A surface that mixes charged and nonpolar side chains poses a double problem: a binder has to cover the nonpolar groups without stranding the charges beside them, away from water and without a partner. The site here is such a surface, largely helical, on a bacterial DNA-binding protein of the MmcQ/YjbR family. The binder is a 94-residue minibinder built around beta strands. All structures, and all verdicts on whether binding rises, falls or holds, are computed rather than measured.

Target sequence: MTWEQLCKVGCELPEVEEGIWWRTPALQVRGKSFVRLKEDGATVVFLLESVDEQEFLIQAMPALYFITDHYKGYPAVLARLSKLRVDEGRRRLEAAWRLKAPKTLVRRFEEARAAPVRDAARAPRKAASGARGGKKAPRSKAVRSRG

Starting binder: GEITTRIRIGPGPERIILGAETILEVDGTEVKIIPKKTSDNSVTVYVEGEQEIYIKLNESKNFEAKDYHFRIKLLEDISEKEAIFRIWVAKKEQ

Backbone model:
Amino acid sequence: MTWEQLCKVGCELPEVEEGIWWRTPALQVRGKSFVRLKEDGATVVFLLESVDEQEFLIQAMPALYFITDHYKGYPAVLARLSKLRVDEGRRRLEAAWRLKAPKTLVRRFEEARAAPVRDAARAPRKAASGARGGKKAPRSKAVRSRG
Amino acid sequence: GEITTRIRIGPGPERIILGAETILEVDGTEVKIIPKKTSDNSVTVYVEGEQEIYIKLNESKNFEAKDYHFRIKLLEDISEKEAIFRIWVAKKEQ
């Protein structure tokens, strides 16, 4: 892929915009960067959830993913754009976006993709606290529903 | 088991039924696993009827199936019937 292609895919995610982070192009959600182009124009930094994921990606796809000493123990991975396919890029973009996007935005995105009720097995968003008496659009006289 | 659960691998932990078949779905590809409790805080995952992967609590193991690399971590041993895993997937390179 190219950076331009990666940005096109990334901007399909809710509220993603192009920006600048560390003097180079980045993708941001509500001002928070989650993907960055390196100064060489050929390497992208993806934020990851954990070092476990970093270790996995480097081991599984070493032609695509790598780190330098700067990223050891930091949950991020470098990717060679020339080796990155669209399906893998989309997967990485979404994963990184979820780390920085507000929880309400992520939940809305999951609901719009409408998985079966069993989708909760993937990372349930149900608030156990039940503090959901919040106002909804008061379009009707009906009582508020519980979520 | 007789009941098969289908999971589209996502970015978060997965609650998985032990002793039953679970289908991991990746880009239209299906990978069958059967995780079974081995002892307290350990599970053995049978993959496509061909591999056995022993995992202790908080341990990660890599495996391959079809066109994909996987990494699976046992996050929580809930009960004899359920456990929580984190599963990563990456497509194999040519």

At the outset, binder strands 8 and 9 lie across the target's F56 and its acidic neighbors E49, D52, E53 and E55. Each variant is made from, and compared with, the baseline, meaning the best design so far. Edits always refer to binder residues.

## Variant 1: P11L

P11, in a binder loop, rests against the target's R98. The P11L variant is predicted to bind better and becomes the baseline. L11 lies against the target's E110 instead. Leucine reaches farther than proline and frees the backbone, and either change may help the loop settle.

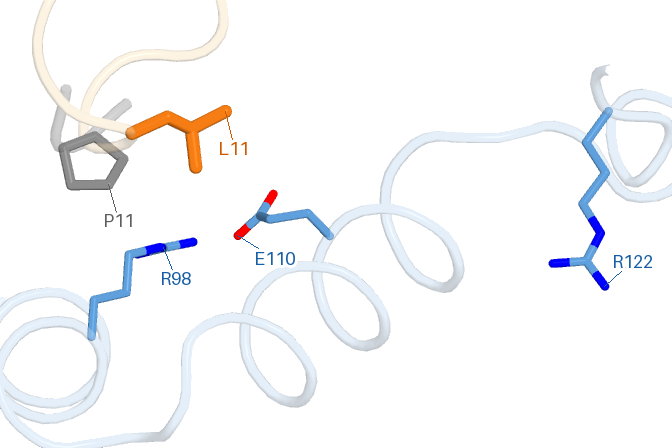
P11L near the target's R98, E110 and R122, with the old side chain gray, the new one orange and target residues blue. The close-ups each come from a single predicted structure, whose polar contacts are dashed; the text follows the consensus of the predictions, so the two can differ.

## Variant 2: A90V

A90, on strand 9, touches the target's F56. After A90V, predicted binding improves, and the edit is carried forward. The binder shifts, and V90 contacts the target's F56, L57, M61 and E88, while binder S60 gains a hydrogen bond to the target's D52. Valine suits a strand, and its extra methyl groups probably fill nonpolar space that alanine leaves open.

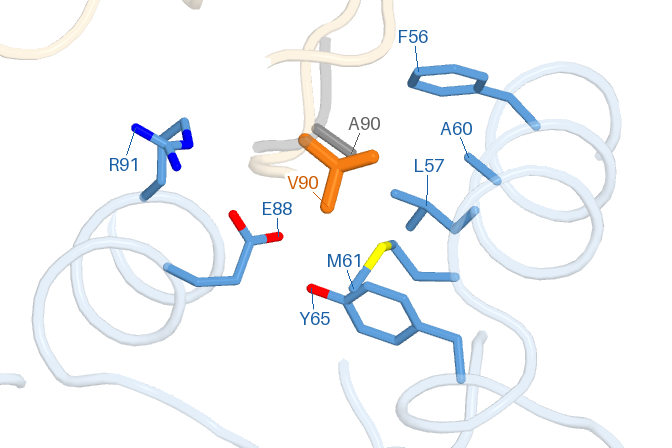
A90V among the target's F56, L57, M61 and E88.

## Variant 3: T4V, H69F, E93P

Loop residue T4 has no lasting target contact. H69, on strand 8, lies against the target's F56, A60 and M61, and loop residue E93 against its M61. With these edits, the modelled complex appears as stable as the baseline, which stays. V4 remains off the interface, F69 covers the target's F56 and A60, and P93 keeps the contact with M61. Less polar side chains here cover much the same surface, which may explain the tie.

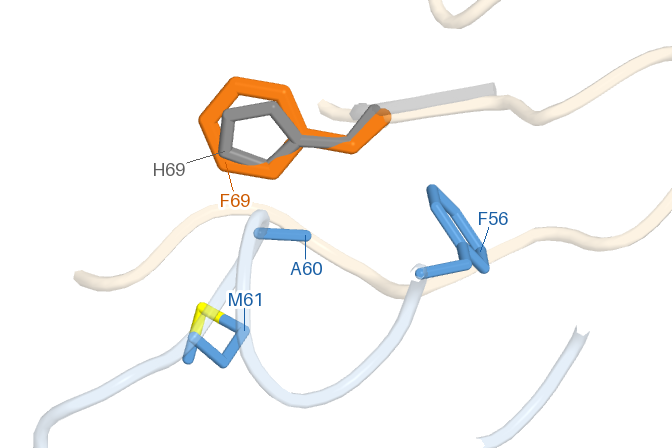
H69F beside the target's F56, A60 and M61.

## Variant 4: V26A, D27E, F70Y

V26, on strand 3, grazes the target's R91, and F70, on strand 8, grazes its F56. Loop residue D27 forms a salt bridge with the target's R91 while sitting near its acidic D87. In predicted binding, the baseline holds a large advantage. The variant cannot be placed reliably on the target. A longer acid at 27 might fit poorly between those opposite charges, but any of the edits could be responsible.

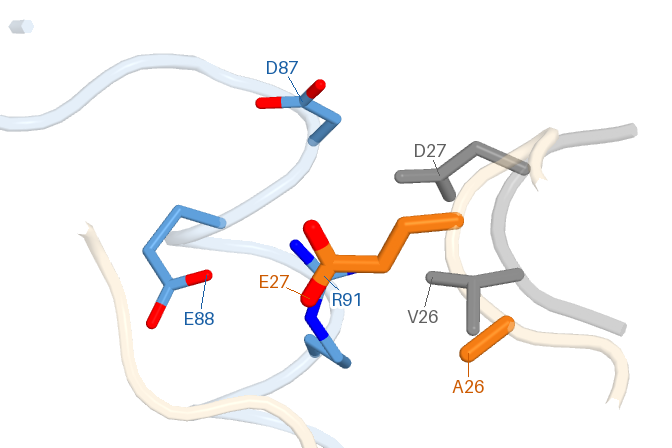
D27E and V26A, laid onto the earlier pose, near the target's D87, E88 and R91.

## Variant 5: K73R

K73, on strand 8, forms a salt bridge with the target's D52. K73R seems to leave predicted affinity intact, and the baseline stays. R73 makes the same bridge in a shifted pose, suggesting that either positive side chain serves.

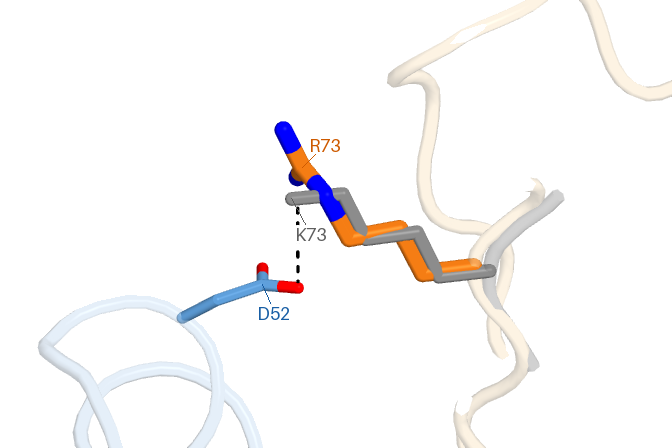
K73R beside the target's D52.

## Variant 6: E14W

E14, on strand 2, only brushes A121 and R122 in the target's tail. The E14W variant is predicted to bind worse and is dropped. W14 merely brushes the target's R122. The contacts do not explain the loss, though trading an acid for a large ring with nothing to bury it may be costly.

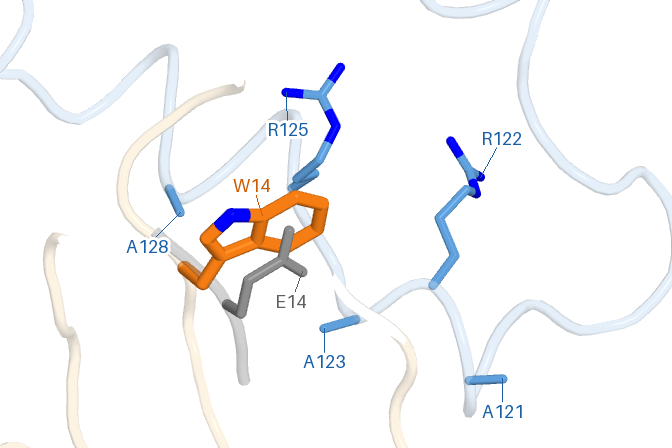
E14W near the target's A121, R122 and R125.

## Variant 7: S60H, R71K, K91I

S60, on strand 7, hydrogen-bonds to the target's D52. R71, on strand 8, pairs with the target's D52 and E55 and leans on its F56. K91, on strand 9, pairs with the target's D87. After these edits, computed binding is greatly reduced, and the baseline stays. No dependable pose emerges. Each edit disturbs a partner of a target acid, so the blame cannot be apportioned.

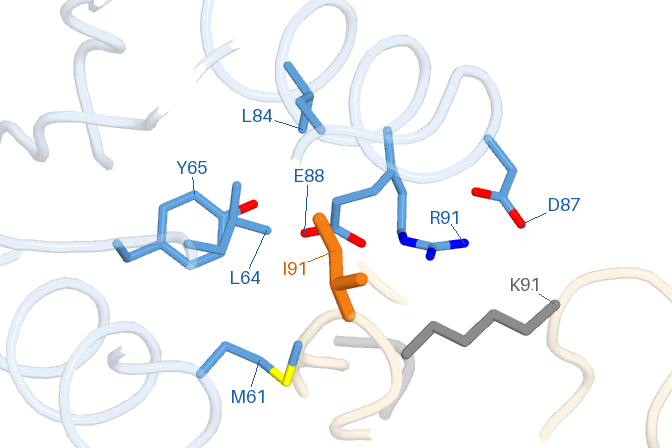
K91I, laid onto the earlier pose, near the target's D87, E88 and R91.

## Variant 8: T4I, H69F, V90A

T4 is off the interface, H69 touches the target's F56, A60 and M61, and V90 touches its F56, L57, M61 and E88. Carrying these edits, the modelled complex appears less stable than the baseline and is set aside. I4 finds no partner and F69 keeps the histidine's contacts, but A90 reaches only the target's F56. Since valine alone improved on alanine in variant 2, its removal is the likeliest cause.

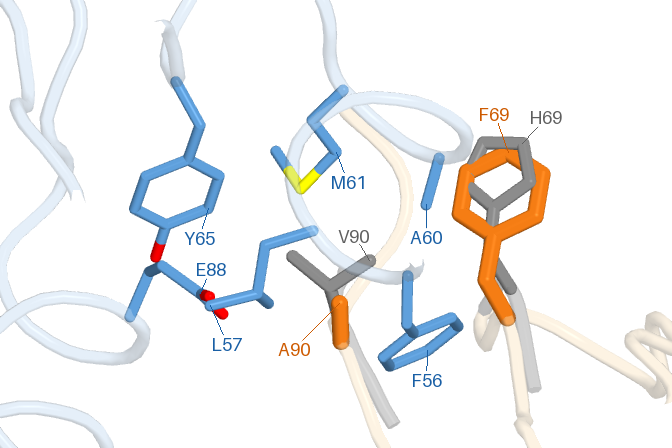
V90A and H69F against the target's F56, L57, A60 and M61.

## Variant 9: R6Q, R8Y, F70M

On strand 1, R6 sits near the target's R118 and R8 lies against its R113, both pairings of like charges. F70 grazes the target's F56. The predicted advantage goes to the baseline. Q6 has no steady partner, Y8 skims the target's S140, and M70 still grazes F56. As the binder shifts, L11 loses the target's E110, and V90 loses its L57 and E88. That lost packing may outweigh any relief from repulsion.

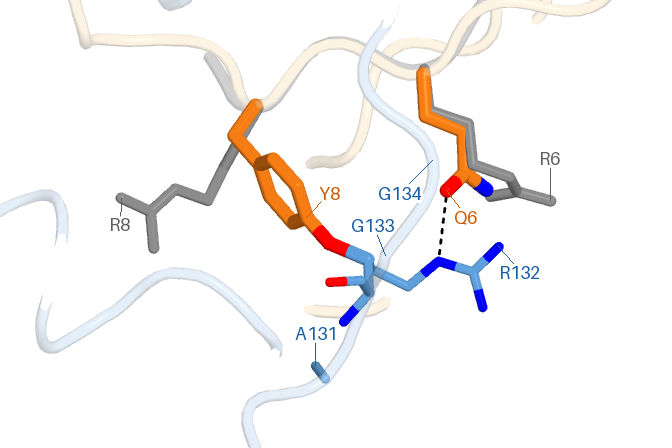
R6Q and R8Y, with the old binder laid onto the new pose, near the target's A131, R132, G133 and G134.

## Variant 10: K91Q

Binder K91 forms a salt bridge with the target's D87. K91Q seems to diminish predicted affinity sharply and is dropped. The variant has no convincing position on the target. Glutamine is polar but neutral, so this lone edit suggests that the charge or reach of lysine matters here. That fits the loss in variant 7, which also removes it.

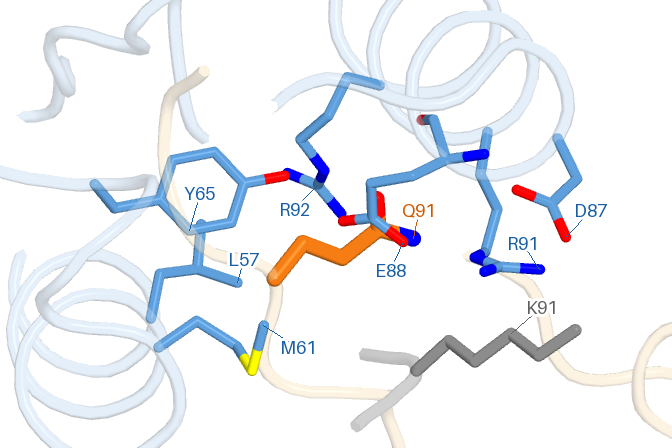
K91Q, laid onto the earlier pose, near the target's D87, E88 and R91.

## Variant 11: H69M, F70Y, R86S

H69 covers the target's F56, A60 and M61, and F70 grazes its F56. R86, on strand 9, lies along the target's E49 and forms a salt bridge with it. This variant is predicted to bind far worse, so the baseline stays. Its placement is too uncertain to read contacts from. F70Y also appears in variant 4, which makes it a suspect, but neither variant isolates it.

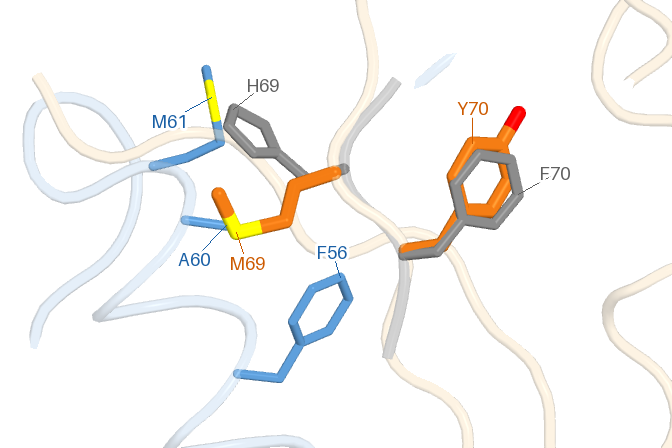
H69M and F70Y, laid onto the earlier pose, beside the target's F56, A60 and M61.

## Variant 12: R6V, R86K, W88H

R6 is near the target's R118, and R86 pairs with its E49. W88, on strand 9, spans the target's D52, E53 and F56. After these edits, predicted binding falls steeply, and the baseline stays. V6 skims the end of the target's tail, and K86 keeps the salt bridge. H88 hydrogen-bonds to the target's E53 and touches F56, but no longer covers D52. In the shifted pose, the bridges from binder R71 to target E55 and from binder K73 to target D52 are lost. The smaller ring may hold this region less well, though it is not tested alone.

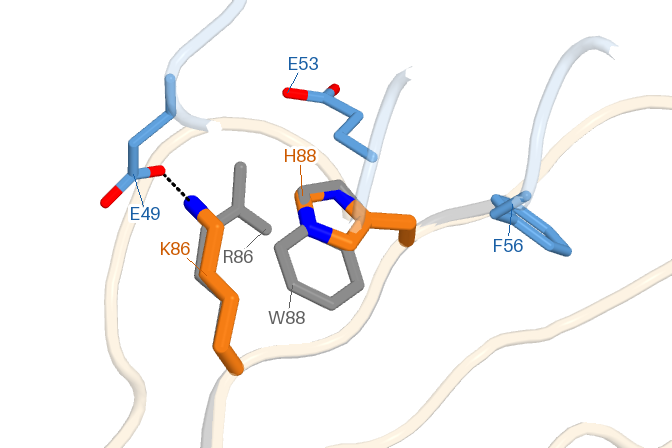
W88H and R86K, with the old binder laid onto the new pose, beside the target's E49, E53 and F56.

## Variant 13: I17P, H69F, K73R

I17, on strand 2, has no steady target contact. H69 touches the target's F56, A60 and M61, and K73 pairs with its D52. With these edits, the modelled complex appears more stable and becomes the baseline. P17 stays off the interface, while F69 and R73 keep their predecessors' partners. The pose shifts, bringing binder R71 against the target's D52 and drawing V90 away from its L57. The contacts offer no clear explanation. K73R alone was neutral, and H69F has accompanied a tie and a loss, so the gain belongs to the combination.

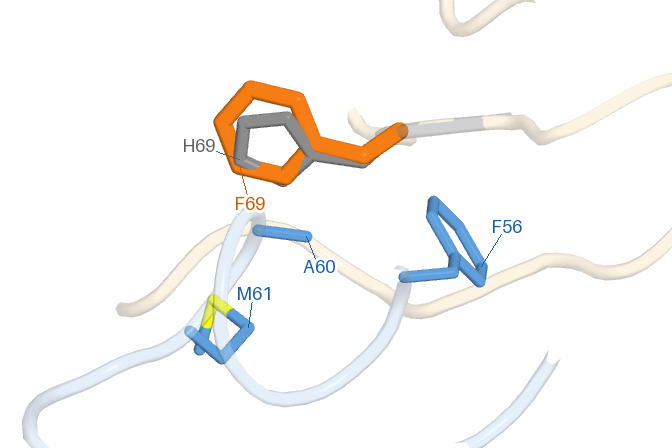
H69F against the target's F56, A60 and M61.

## Variant 14: T4V, R86S, E93P

T4 has no target partner, R86 forms a salt bridge with the target's E49, and E93 touches its M61. The predicted advantage goes to the variant, and all three edits are kept. V4 makes no steady contact, S86 hydrogen-bonds to the target's E49, and P93 stays on M61. The binder shifts so that L11 leaves the target's E110 for its E94, A95 and R98, while hydrogen bonds from binder G10 to target R98 and from binder N62 to target Q59 disappear. The new seat for leucine may help, but no single edit can be credited. Each has already appeared in a discarded variant, so context evidently matters.

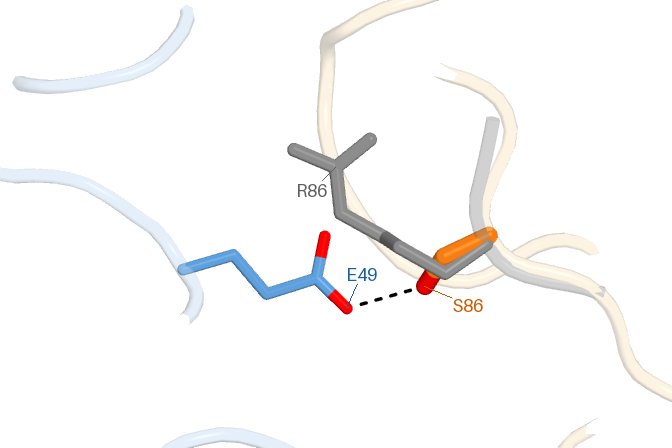
R86S, with the old binder laid onto the new pose, beside the target's E49.

## Variant 15: E14W

In this baseline, E14 has no steady target contact. E14W seems to diminish predicted affinity greatly and is dropped. W14 finds no partner either, but the pose shifts, binder R8 loses a salt bridge with the target's E94, and binder D27 loses contact with its D87. Together with variant 6, this suggests an indirect effect on the binder's shape or seating.

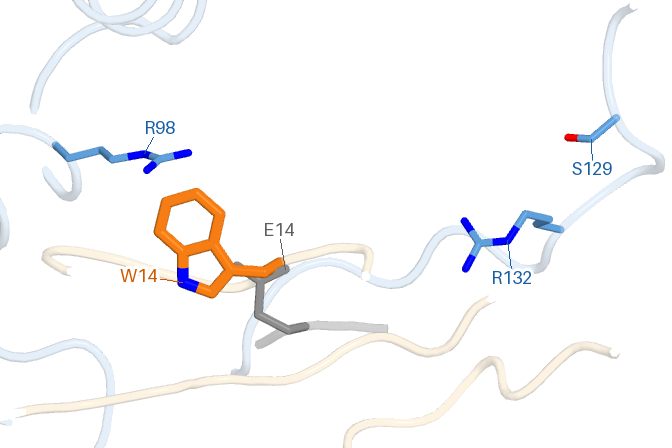
E14W near the target's R98, S129 and R132.

## Variant 16: E21L, F69H, V90I

Loop residue E21 is off the interface. F69 covers the target's F56 and A60, and V90 its F56 and M61. This variant is predicted to bind far worse, and the baseline stays. L21 has no partner, H69 retains only the target's F56, and I90 adds its Y65. Binder D27 and V89 lose their packing against the target's D87 and R91, respectively. Isoleucine may push the surfaces apart, although the weaker coverage at 69 or a stray leucine could also contribute.

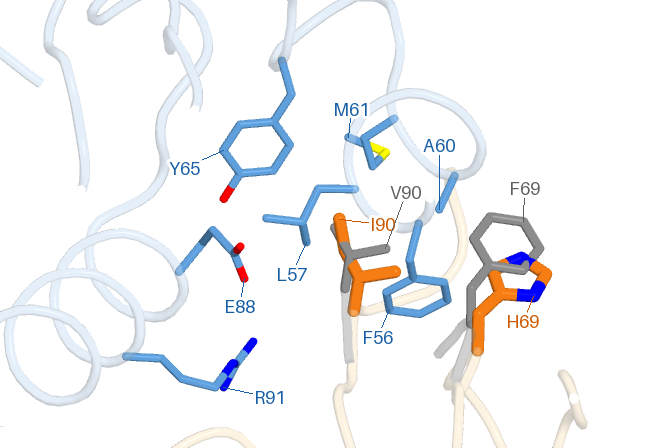
V90I and F69H among the target's F56, A60, M61 and Y65.

## Variant 17: E50K

Binder E50, on strand 6, makes no lasting contact with the target. After E50K, predicted binding is essentially unchanged, and the baseline stays. The pose shifts, but K50 also has no partner, probably leaving it too remote for the charge reversal to matter.

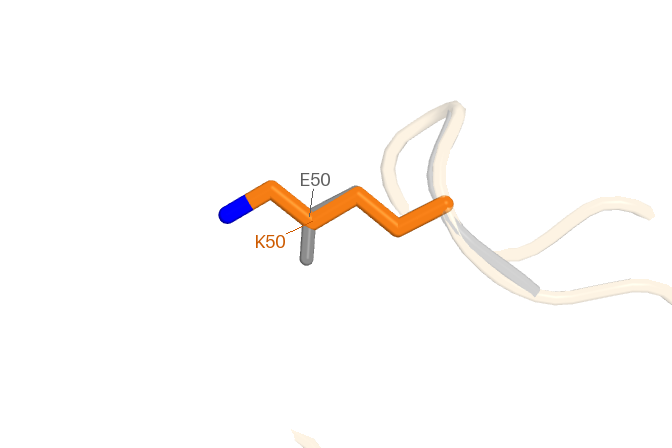
E50K, with the old binder laid onto the new pose and no target residue close enough to draw.

## Variant 18: S86R, V90I, K91R

S86 hydrogen-bonds to the target's E49, V90 touches its F56 and M61, and K91 now sits near its positively charged R85. Carrying these edits, the modelled complex appears less stable than the baseline and is not kept. R86 restores the salt bridge with E49, I90 adds the target's Y65 and E88, and binder R91 remains near the target's R85. The binder shifts, regaining the hydrogen bonds lost in variant 14, but its R8 loses the target's E94 and R113. Gains in one place can apparently cost contacts elsewhere, and which edit drives this is unresolved.

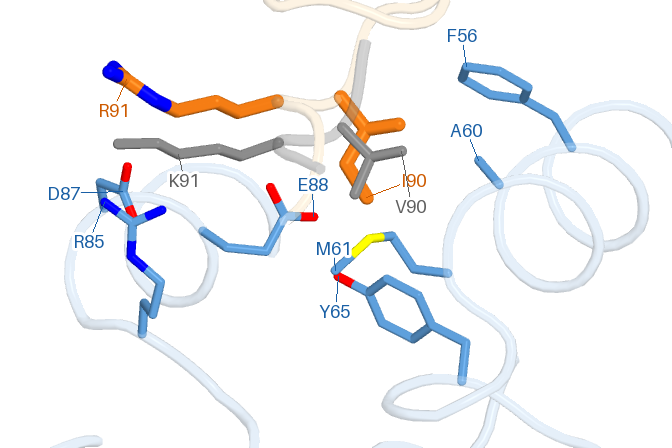
V90I and K91R near the target's F56, M61, Y65, R85 and E88.

## The resulting design

The best design is variant 14, carrying T4V, P11L, I17P, H69F, K73R, R86S, A90V and E93P. It is predicted to bind far better than the starting binder, with a confidently modelled interface.

Final binder: GEIVTRIRIGLGPERIPLGAETILEVDGTEVKIIPKKTSDNSVTVYVEGEQEIYIKLNESKNFEAKDYFFRIRLLEDISEKEAIFSIWVVKKPQ

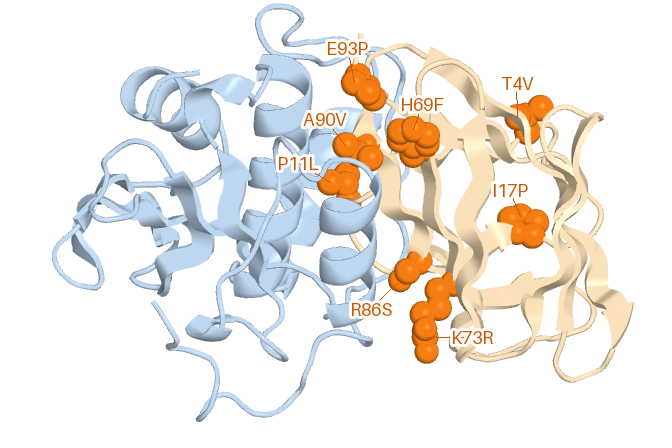
The whole final complex, with the target pale blue, the binder pale orange and side chains that differ from the start shown as orange spheres.

## What this target wants

The predictions favor nonpolar cover for the target's F56, A60 and M61, supplied by binder F69, W88, V90 and P93. Valine at 90 has direct support over alanine, while isoleucine appears only in losing combinations. Leucine at 11 improves on proline and ends up against a second patch, the target's E94, A95 and R98.

Around this cover, the predictions favor partners for the target's charges. Its D52 takes binder R71, a hydrogen bond from S60, and either lysine or arginine at 73. Its E49 can be met by serine at 86, without a salt bridge. Binder R8 pairs with the target's E94 and E110, and binder D27 with its R91. Lysine at binder position 91 is favored over glutamine, even though its bridge to the target's D87 does not persist in the final model.

The clearest changes to avoid, as modelled, are tryptophan at 14 and glutamine at 91. Tyrosine at 70 and histidine at 88 are suspect, but only from grouped edits. Throughout, the predictions favor preserving the fit of the whole interface over adding contacts at any one residue.